Ranking minibinder variants against a polyketide cyclase

The target is a polyketide cyclase from Actinomycetes.

Target sequence: MVDRDTRGTIGDVDRLLRFVLGPGRLPEWIRASLAAKDTLLVEEGLTGTVTYRGFRAPGRYSSWRKETVTGAIAIAPDRLVVWAGHFRHIDVPLTHPVRGTVEVRAERPDRVCFAYDAGATNPERAGRVEVRLRTAQAERIAHLLTRPGPPGSGRP

Starting binder: NRRRREEEARVLRLFVALAFEYFKEEDGEPGDANAAASLYRKIARFVARQSDEELERLEFMLQFM

The two are predicted to dock like this:
């Protein structure tokens, strides 16, 4: 008996989407800068979405937009990098007050959400950005990023 | 040529249907027409770039997903 309904269809769609959306890898210069530190987690080739709400940058405005992307997450002891859709969305030291402007949630066991204010790291920008990436390590990622930092961390 | 265009249309329809179902419930929010149009355009561009042989292979793969 052949069970056609249990083939790895979702995994195959995910693989095909990476051909369409790109490999979702960190640029080499980011990977190289992480290699000088003890890296806790690196995940690349993740599919997901980026949602922009009231987004403003020089020459651009979007009241609401959602894009499908591939992306990557890297966590080191004092650094979080989130890359998606050819943009460095988040690259913050974990001990700097700017870390507190980034919200991290495991919305599902297989989906992590990073939400931030675009103006928090770039005064020429405004609006809210939400990066959702599919990963089996969503809960571990959220756990690593909710641990207490040194005194004074986590403030906007 | 008409044969190529017909195969592109079939492949695009299959791929888009699978991709939209893949993203439909994972966002936790209602679908956005702009996001859907963006995904559709990216898939269409990808399909149009395939050689005839690659397109035939892609159609075969998509039919068994």
């Amino acid at each position: 008996m052949v069970d056609r309904d249990t083939r790895g269809t979702i995994g195959d769609v995910d693989r095909l989407l990476r051909f369409v959306l790109g490999p979702g890898r960190l640029p080499e210069w980011i990977r190289a800068s992480l290699a000088a530190k003890d890296t806790l987690l690196v995940e690349e080739g993740l599919t997901g979405t980026v949602t922009y709400r009231g987004f403003r940058a020089p020459g651009r405005y979007s009241s609401w937009r959602k894009e499908t992307v591939t992306g990557a997450i890297a966590i080191a002891p004092d650094r979080l990098v989130v890359w998606a859709g050819h943009f460095r969305h988040i690259d913050v030291p974990l001990t700097h007050p700017v870390r507190g402007t980034v919200e991290v949630r495991a919305e599902r066991p297989d989906r992590v959400c990073f939400a931030y204010d675009a103006g928090a790291t770039n005064p020429e920008r405004a609006g809210r950005v939400e990066v959702r990436l599919r990963t089996a390590q969503a809960e571990r990622i959220a756990h690593l990023l909710t641990r207490p930092g040194p005194p004074g961390s986590g403030r906007p | 040529n008409r044969r190529r265009r017909e195969e592109e249309a079939r492949v695009l329809r299959l791929f888009v249907a699978l991709a939209f179902e893949y993203f439909k419930e994972e966002d936790g929010e209602p679908g956005d027409a702009n996001a859907a149009a963006s995904l559709y355009r990216k898939i269409a561009r990808f399909v149009a770039r395939q050689s005839d042989e690659e397109l035939e292979r892609l159609e075969f793969m998509l039919q068994f997903m």

Every structure and binding outcome described here comes from computational prediction, not from measurement.

Q: Trial 1 puts p.Tyr22Pro in the binder's first helix. Is this variant predicted to bind more strongly than the starting design?

A: No, it is predicted to be weaker, and the start remains the current lead. Neither version can be placed reliably on the target, so contacts offer no explanation. Proline lacks a backbone amide hydrogen and may disrupt the helix.

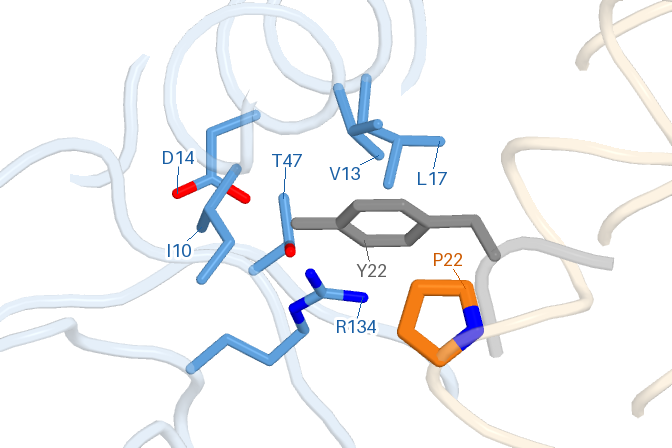
p.Tyr22Pro, with the old side chain in gray, the new one in orange, and target residues including Asp14, Leu17 and Arg134 in blue. Here and below, any dashes link polar atoms that lie close in one sampled model; the text goes by what most predictions agree on, which may be fewer bonds.

Q: Trial 2 makes p.Leu18Tyr, also in the first helix. Which tag fits its predicted binding: better, worse or tie?

A: Worse, so Leu18 stays. The binder's placement is uncertain with either leucine or the larger, more polar tyrosine, which leaves the cause open.

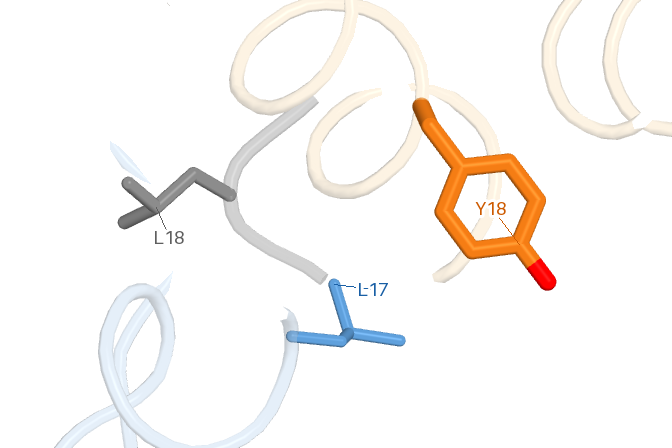
p.Leu18Tyr and target Leu17, with the earlier binder overlaid on the new pose.

Q: Does p.Gly31Leu, in the loop after the first helix, hurt or help modelled binding in trial 3?

A: It helps, and this variant becomes the current lead. With glycine the binder has no dependable position; now it settles, with Leu31 against target Lys66 and Thr68. Leucine probably supplies a nonpolar surface for the carbon atoms of those side chains, and it may also stiffen the loop.

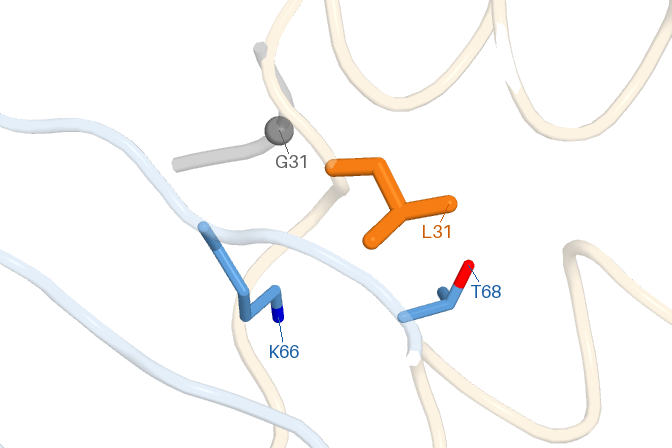
p.Gly31Leu with target Lys66 and Thr68, the earlier binder superimposed on the new pose.

Q: Trial 4 adds p.Ala35Ser in the second helix. In predicted binding, is this an improvement or a regression over the current lead?

A: An improvement, and it is carried forward. Ala35 only grazes target Lys66 and Glu67, whereas serine hydrogen-bonds to the Lys66 backbone. The backbone of binder Phe23 also gains a hydrogen bond to Lys66. A small hydroxyl seems well suited to the accessible backbone of this target strand.

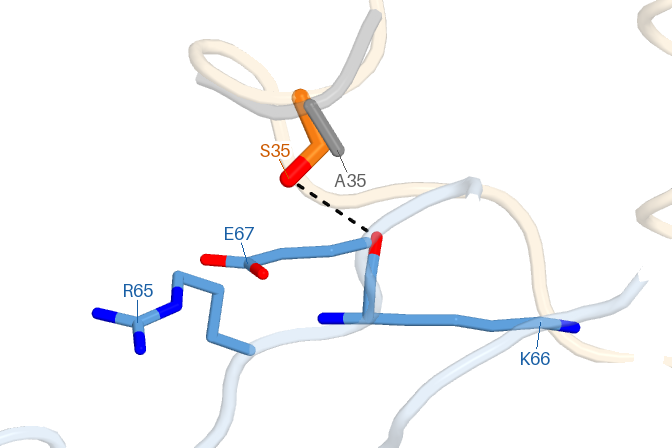
p.Ala35Ser beside target Arg65, Lys66 and Glu67.

Q: Is the loop mutation p.Asp32Glu, in trial 5, expected to keep, gain or lose binding?

A: It is expected to lose binding and is set aside. Binder Asp32 rests against target Trp64 and Arg65 and hydrogen-bonds to the Lys66 backbone. Glutamate keeps the packing but loses the bond. The charge is unchanged, so the extra methylene probably puts the carboxylate out of position.

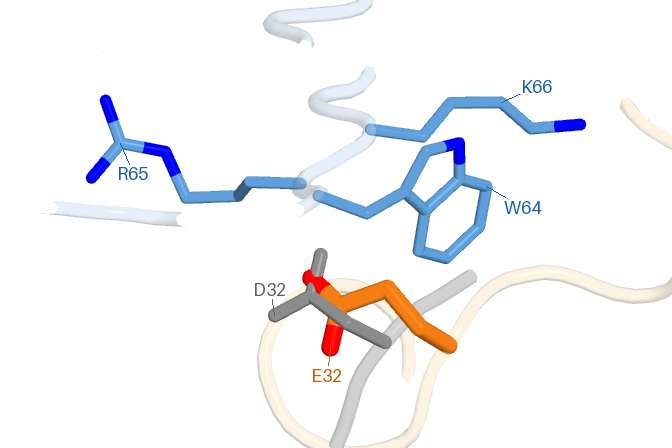
p.Asp32Glu with target Trp64, Arg65 and Lys66.

Q: Trial 6 places p.Met61Trp in the third helix. Is the variant a stronger binder in the prediction?

A: No, it is predicted to bind about as well, and Met61 stays. Methionine touches target Leu16; tryptophan also reaches Thr9, Asp12 and Val13 and hydrogen-bonds to Asp12. Binder Leu18 picks up target Val13, but binder Met65 loses Asp12 and Leu16. The large ring may mostly take over surface that a neighbor already covers.

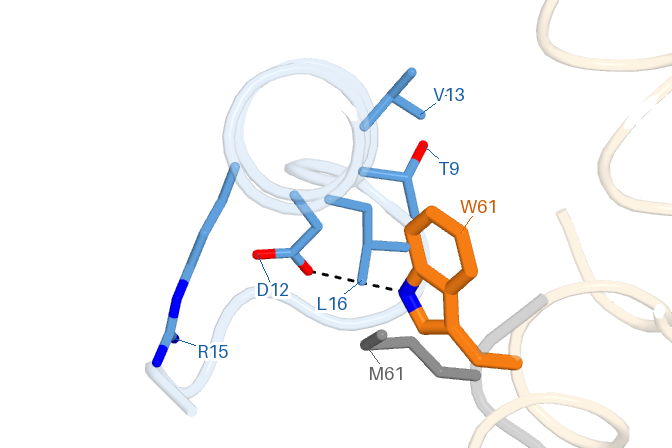
p.Met61Trp among target Thr9, Asp12, Val13 and Leu16.

Q: Trial 7 makes p.Glu26Arg at the end of the first helix. Is its computed binding better, worse or a tie?

A: Worse, and the current lead stands. Glu26 lies against target Thr49 and Arg111, hydrogen-bonding to the first and, through its own backbone, to the second. Arginine merely brushes target Thr47 and Arg134, and binder Tyr22, Phe23 and Glu29 lose contacts too. A positive charge is probably unwelcome among these target arginines.

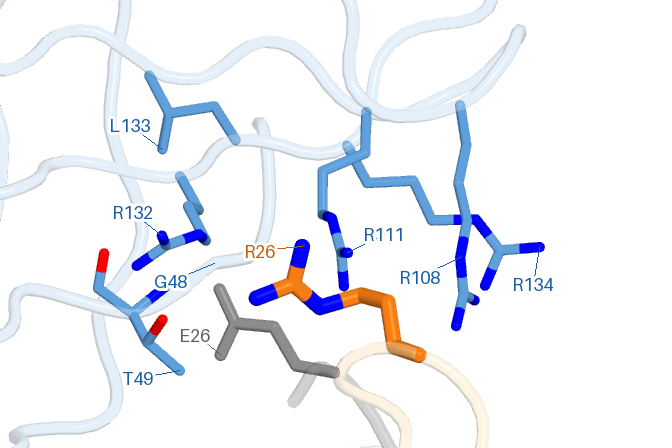
p.Glu26Arg with target Thr49, Arg108, Arg111, Arg132 and Arg134.

Q: In trial 8, does the loop mutation p.Asp32Trp hurt or help predicted binding?

A: Neither, so Asp32 is retained. Tryptophan gives up target Trp64, stays against Arg65 and bonds backbone to backbone with Lys66. Binder Phe15, Phe23 and Ser35 gain packing, while Tyr22 and Ser35 lose hydrogen bonds, changes that may cancel. Taken with the glutamate result, this suggests that a bond to the target's Lys66 backbone matters more here than negative charge.

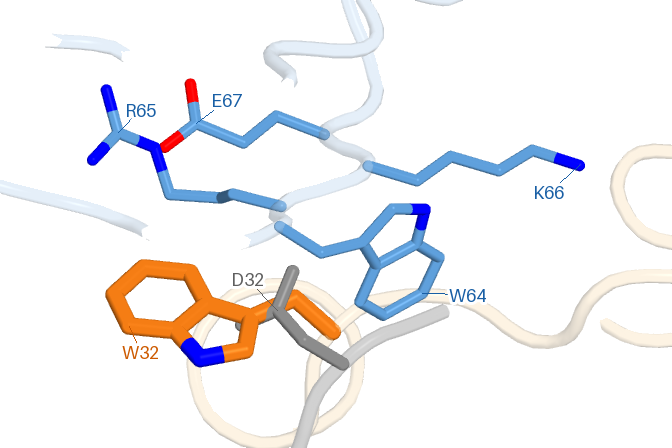
p.Asp32Trp alongside target Trp64, Arg65, Lys66 and Glu67.

Q: Trial 9 introduces p.Lys24Phe in the first helix. Is it an improvement or a regression in modelled binding?

A: An improvement, and Phe24 joins Leu31 and Ser35 in the current lead. Lys24 makes only glancing contact with target Lys66, and phenylalanine has no lasting target partner, so the contacts do not explain the gain. Removing a positive charge near Lys66 or steadying the binder's fold are both possibilities.

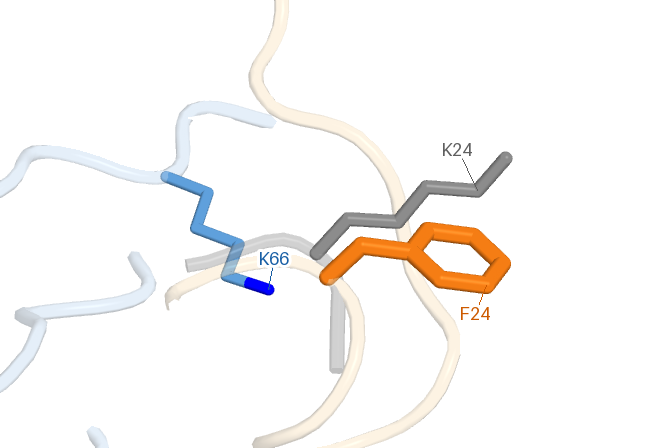
p.Lys24Phe shown with target Lys66.

Q: Would you expect p.Leu31Tyr, the loop mutation in trial 10, to keep, gain or lose binding?

A: A loss is predicted, and Leu31 stays. Leucine packs against target Lys66 and Thr68; tyrosine keeps the first contact and swaps the second for a hydrogen bond. Nearby, binder Glu26 gains a salt bridge to target Arg134, while its Thr49 bond and Arg132 packing pass to binder Asp27. The bulkier ring seems to force a less favorable arrangement despite the new polar contacts.

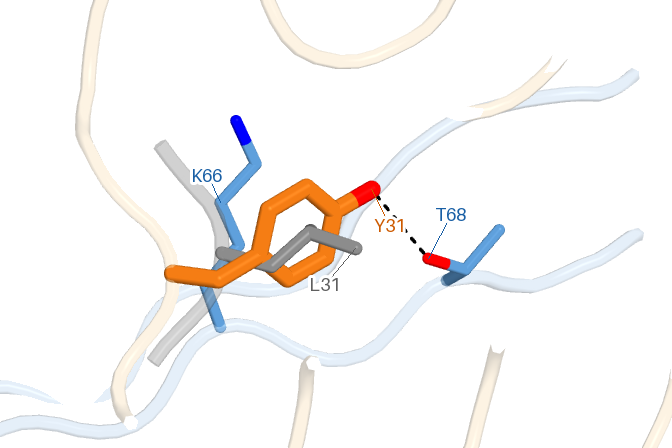
p.Leu31Tyr next to target Lys66 and Thr68.

Q: Trial 11 applies p.Ser35Ala to the second helix. Is the result predicted to be a stronger binder?

A: No, it is predicted to be far weaker, so Ser35 is kept. Alanine cannot make serine's hydrogen bond to the target's Lys66 backbone and only skims Lys66 and Glu67. Binder Glu26 also trades its contacts with target Thr49 and Arg132 for a salt bridge to Arg134. Together with trial 4, this suggests that the hydroxyl helps align the surrounding interface.

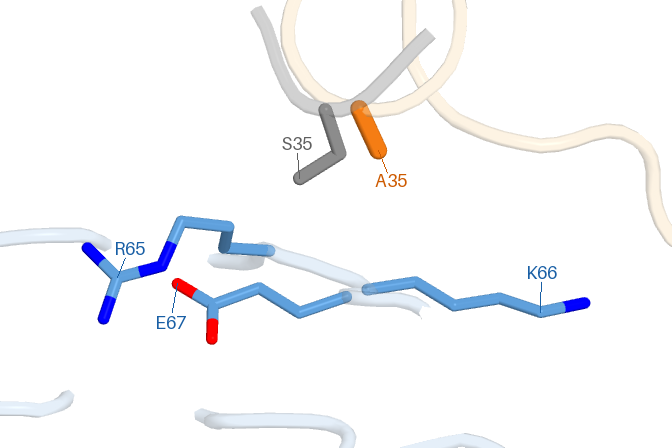
p.Ser35Ala with target Arg65, Lys66 and Glu67.

Q: Trial 12 makes p.Phe64Leu at the end of the third helix. Should its predicted binding be tagged better, worse or tie?

A: Tie, and Phe64 remains. Neither side chain touches the target consistently, which probably explains why one hydrophobic residue can stand in for the other.

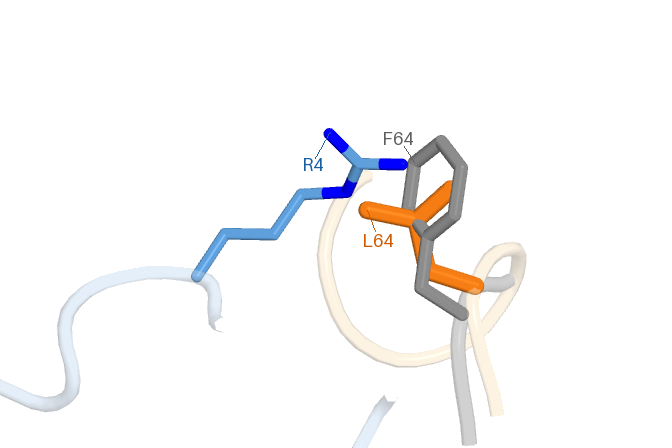
p.Phe64Leu shown with target Arg4.

Q: Does p.Leu62Phe, in the third helix, hurt or help computed binding in trial 13?

A: Neither, and the current lead is unchanged. Leucine scarcely reaches target Leu16, while phenylalanine sits against it, but binder Met65 loses its own Leu16 contact. As in trial 6, one contact appears to replace another.

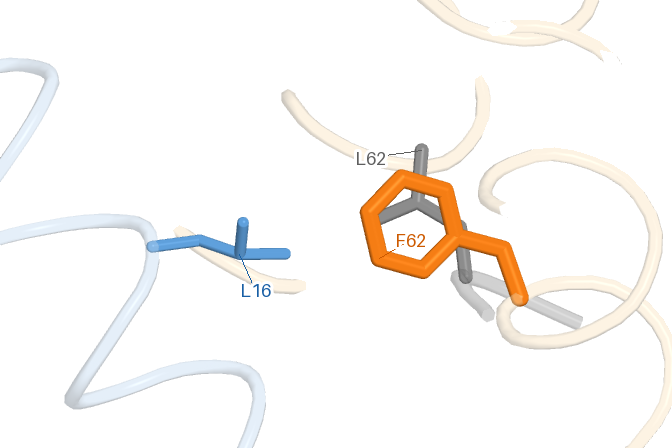
p.Leu62Phe beside target Leu16.

Q: Trial 14 changes the binder's C-terminal residue with p.Met65Asn. Is that a predicted improvement or regression?

A: Neither; it is predicted to perform on par, and Met65 stays. Methionine spans Thr9, Asp12, Val13 and Leu16 on a target helix, whereas the shorter, polar asparagine meets only Thr9. That broad contact apparently contributes little, perhaps because the chain end is mobile.

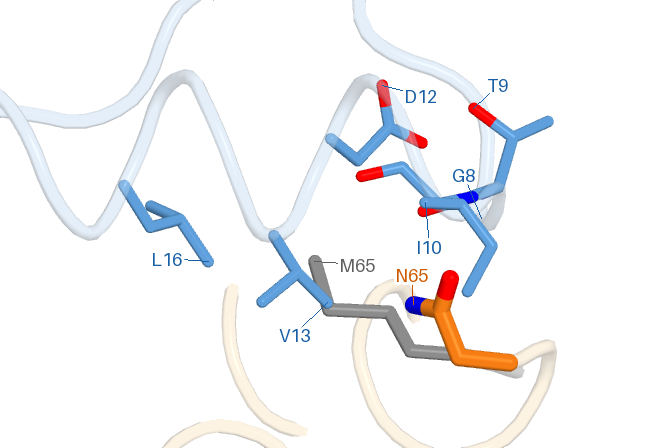
p.Met65Asn with target Thr9, Asp12, Val13 and Leu16.

Q: Trial 15 puts p.Ile43Tyr in the second helix. Is it expected to keep, gain or lose binding?

A: It is expected to lose a great deal and is dropped. Ile43 nestles against target Val20, but with tyrosine the binder can no longer be placed with confidence. This nonpolar spot probably lacks room for a large ring tipped with a hydroxyl, though the binder's own fold could also suffer.

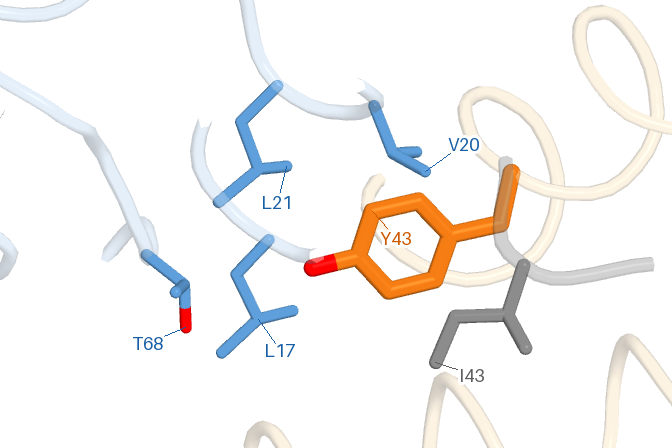
p.Ile43Tyr with target Leu17, Val20, Leu21 and Thr68.

Q: Trial 16 makes p.Glu26Arg in the first helix, now with Phe24 present. Is this variant modelled as a stronger binder?

A: No, it is modelled as far weaker, and Glu26 stays. Glutamate contacts target Thr49, Arg111 and Arg132, with hydrogen bonds to the first two; arginine finds no stable partner. The binder shifts, its Tyr22 losing packing with target Thr47 and Arg134 and its Phe23 with Gly48. Charge repulsion would account for both trials of this mutation.

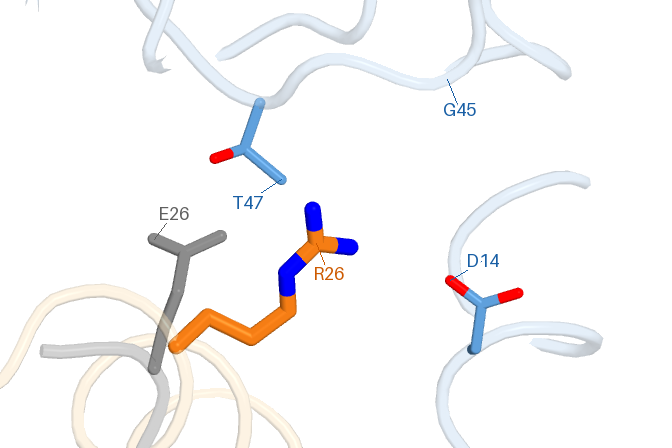
p.Glu26Arg with target Asp14, Gly45 and Thr47, the earlier binder overlaid on the new pose.

Q: Trial 17 places p.Met65Gln at the C-terminus. Is the predicted verdict better, worse or tie?

A: Tie, so Met65 is retained. Glutamine is closer to methionine in length than asparagine is, yet it too keeps target Thr9 and lets go of Asp12, Val13 and Leu16. Both results suggest that hydrophobic packing here is dispensable.

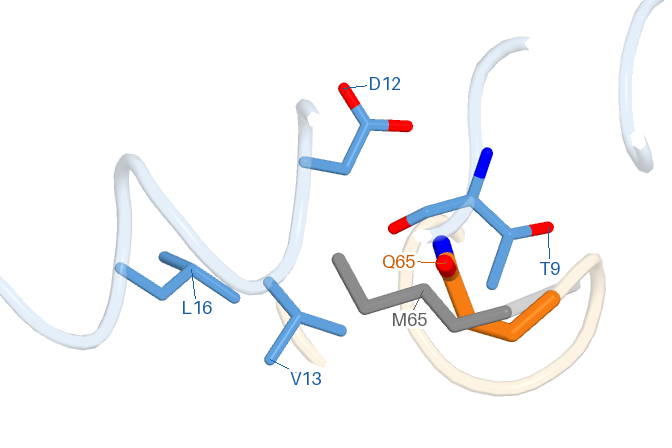
p.Met65Gln alongside target Thr9, Asp12, Val13 and Leu16.

Q: In trial 18, does p.Phe23Thr in the first helix hurt or help predicted binding?

A: It hurts severely, and Phe23 stays. Phenylalanine fits against target Leu17, Thr47, Gly48, Thr49 and Thr68, and its backbone bonds to Lys66. Threonine offers only a hydrogen bond to Thr68. Binder Glu26 loses its bond to target Thr49, and binder Leu31 leaves Thr68. A new salt bridge from binder Glu29 to target Arg53 does not compensate, nor does packing of binder Leu31 and Ser35 against target Glu67. The ring likely fills a space between the target's helix and strands that threonine cannot span.

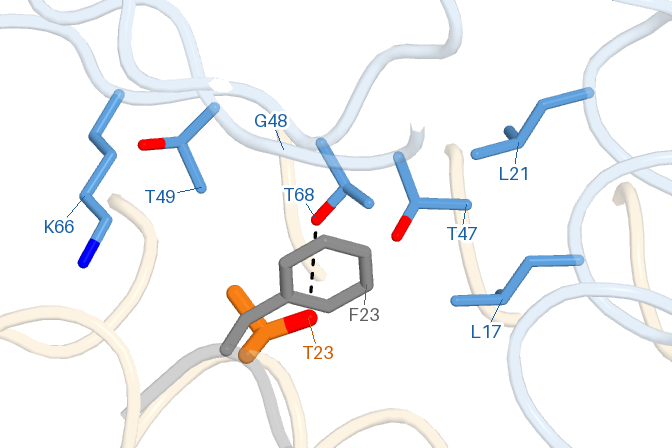
p.Phe23Thr among target Leu17, Thr47, Gly48, Thr49, Lys66 and Thr68.

The best design overall carries p.Lys24Phe, p.Gly31Leu and p.Ala35Ser. It is predicted to bind far better than the start, and its interface is modelled with confidence.

Final binder: NRRRREEEARVLRLFVALAFEYFFEEDGEPLDANSAASLYRKIARFVARQSDEELERLEFMLQFM

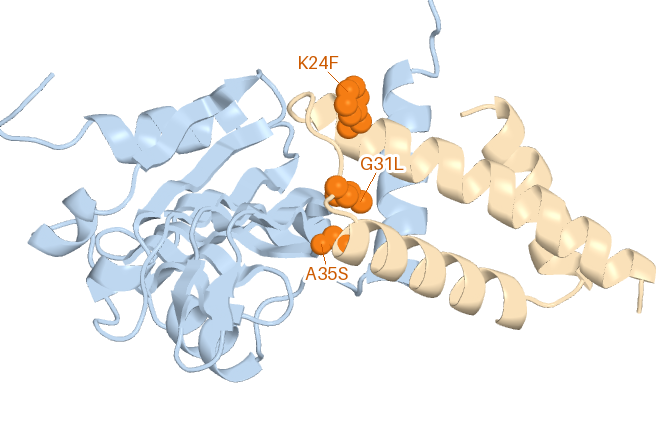
The final complex, with the target in pale blue, the binder in pale orange and the side chains that differ from the start as orange spheres.

The predictions favor a binder that covers the target's helical patch of Leu16, Phe19 and Val20 with nonpolar side chains, here Phe15, Ile43, Phe46 and Leu58. Aromatic residues link the helical region to the strands: binder Phe23 packs broadly, and Tyr22 adds hydrogen bonds to target Asp14 and Arg134.

Along the target strand from Trp64 to Thr68, the models prefer leucine at binder position 31, a small hydroxyl at 35, and a residue at 32 that preserves a bond to the Lys66 backbone. Acidic residues suit the basic surface nearby, where binder Glu26 bonds to target Thr49 and binder Asp27 forms salt bridges with Lys66 and Arg132. Phenylalanine is favored over lysine at binder position 24, although it makes no lasting target contact.

The substitutions tried at binder positions 61, 62, 64 and 65 make little predicted difference. The models disfavor proline at 22, glutamate at 32 and tyrosine at 18 or 31, and they weigh most heavily against threonine at 23, arginine at 26, alanine at 35 and tyrosine at 43.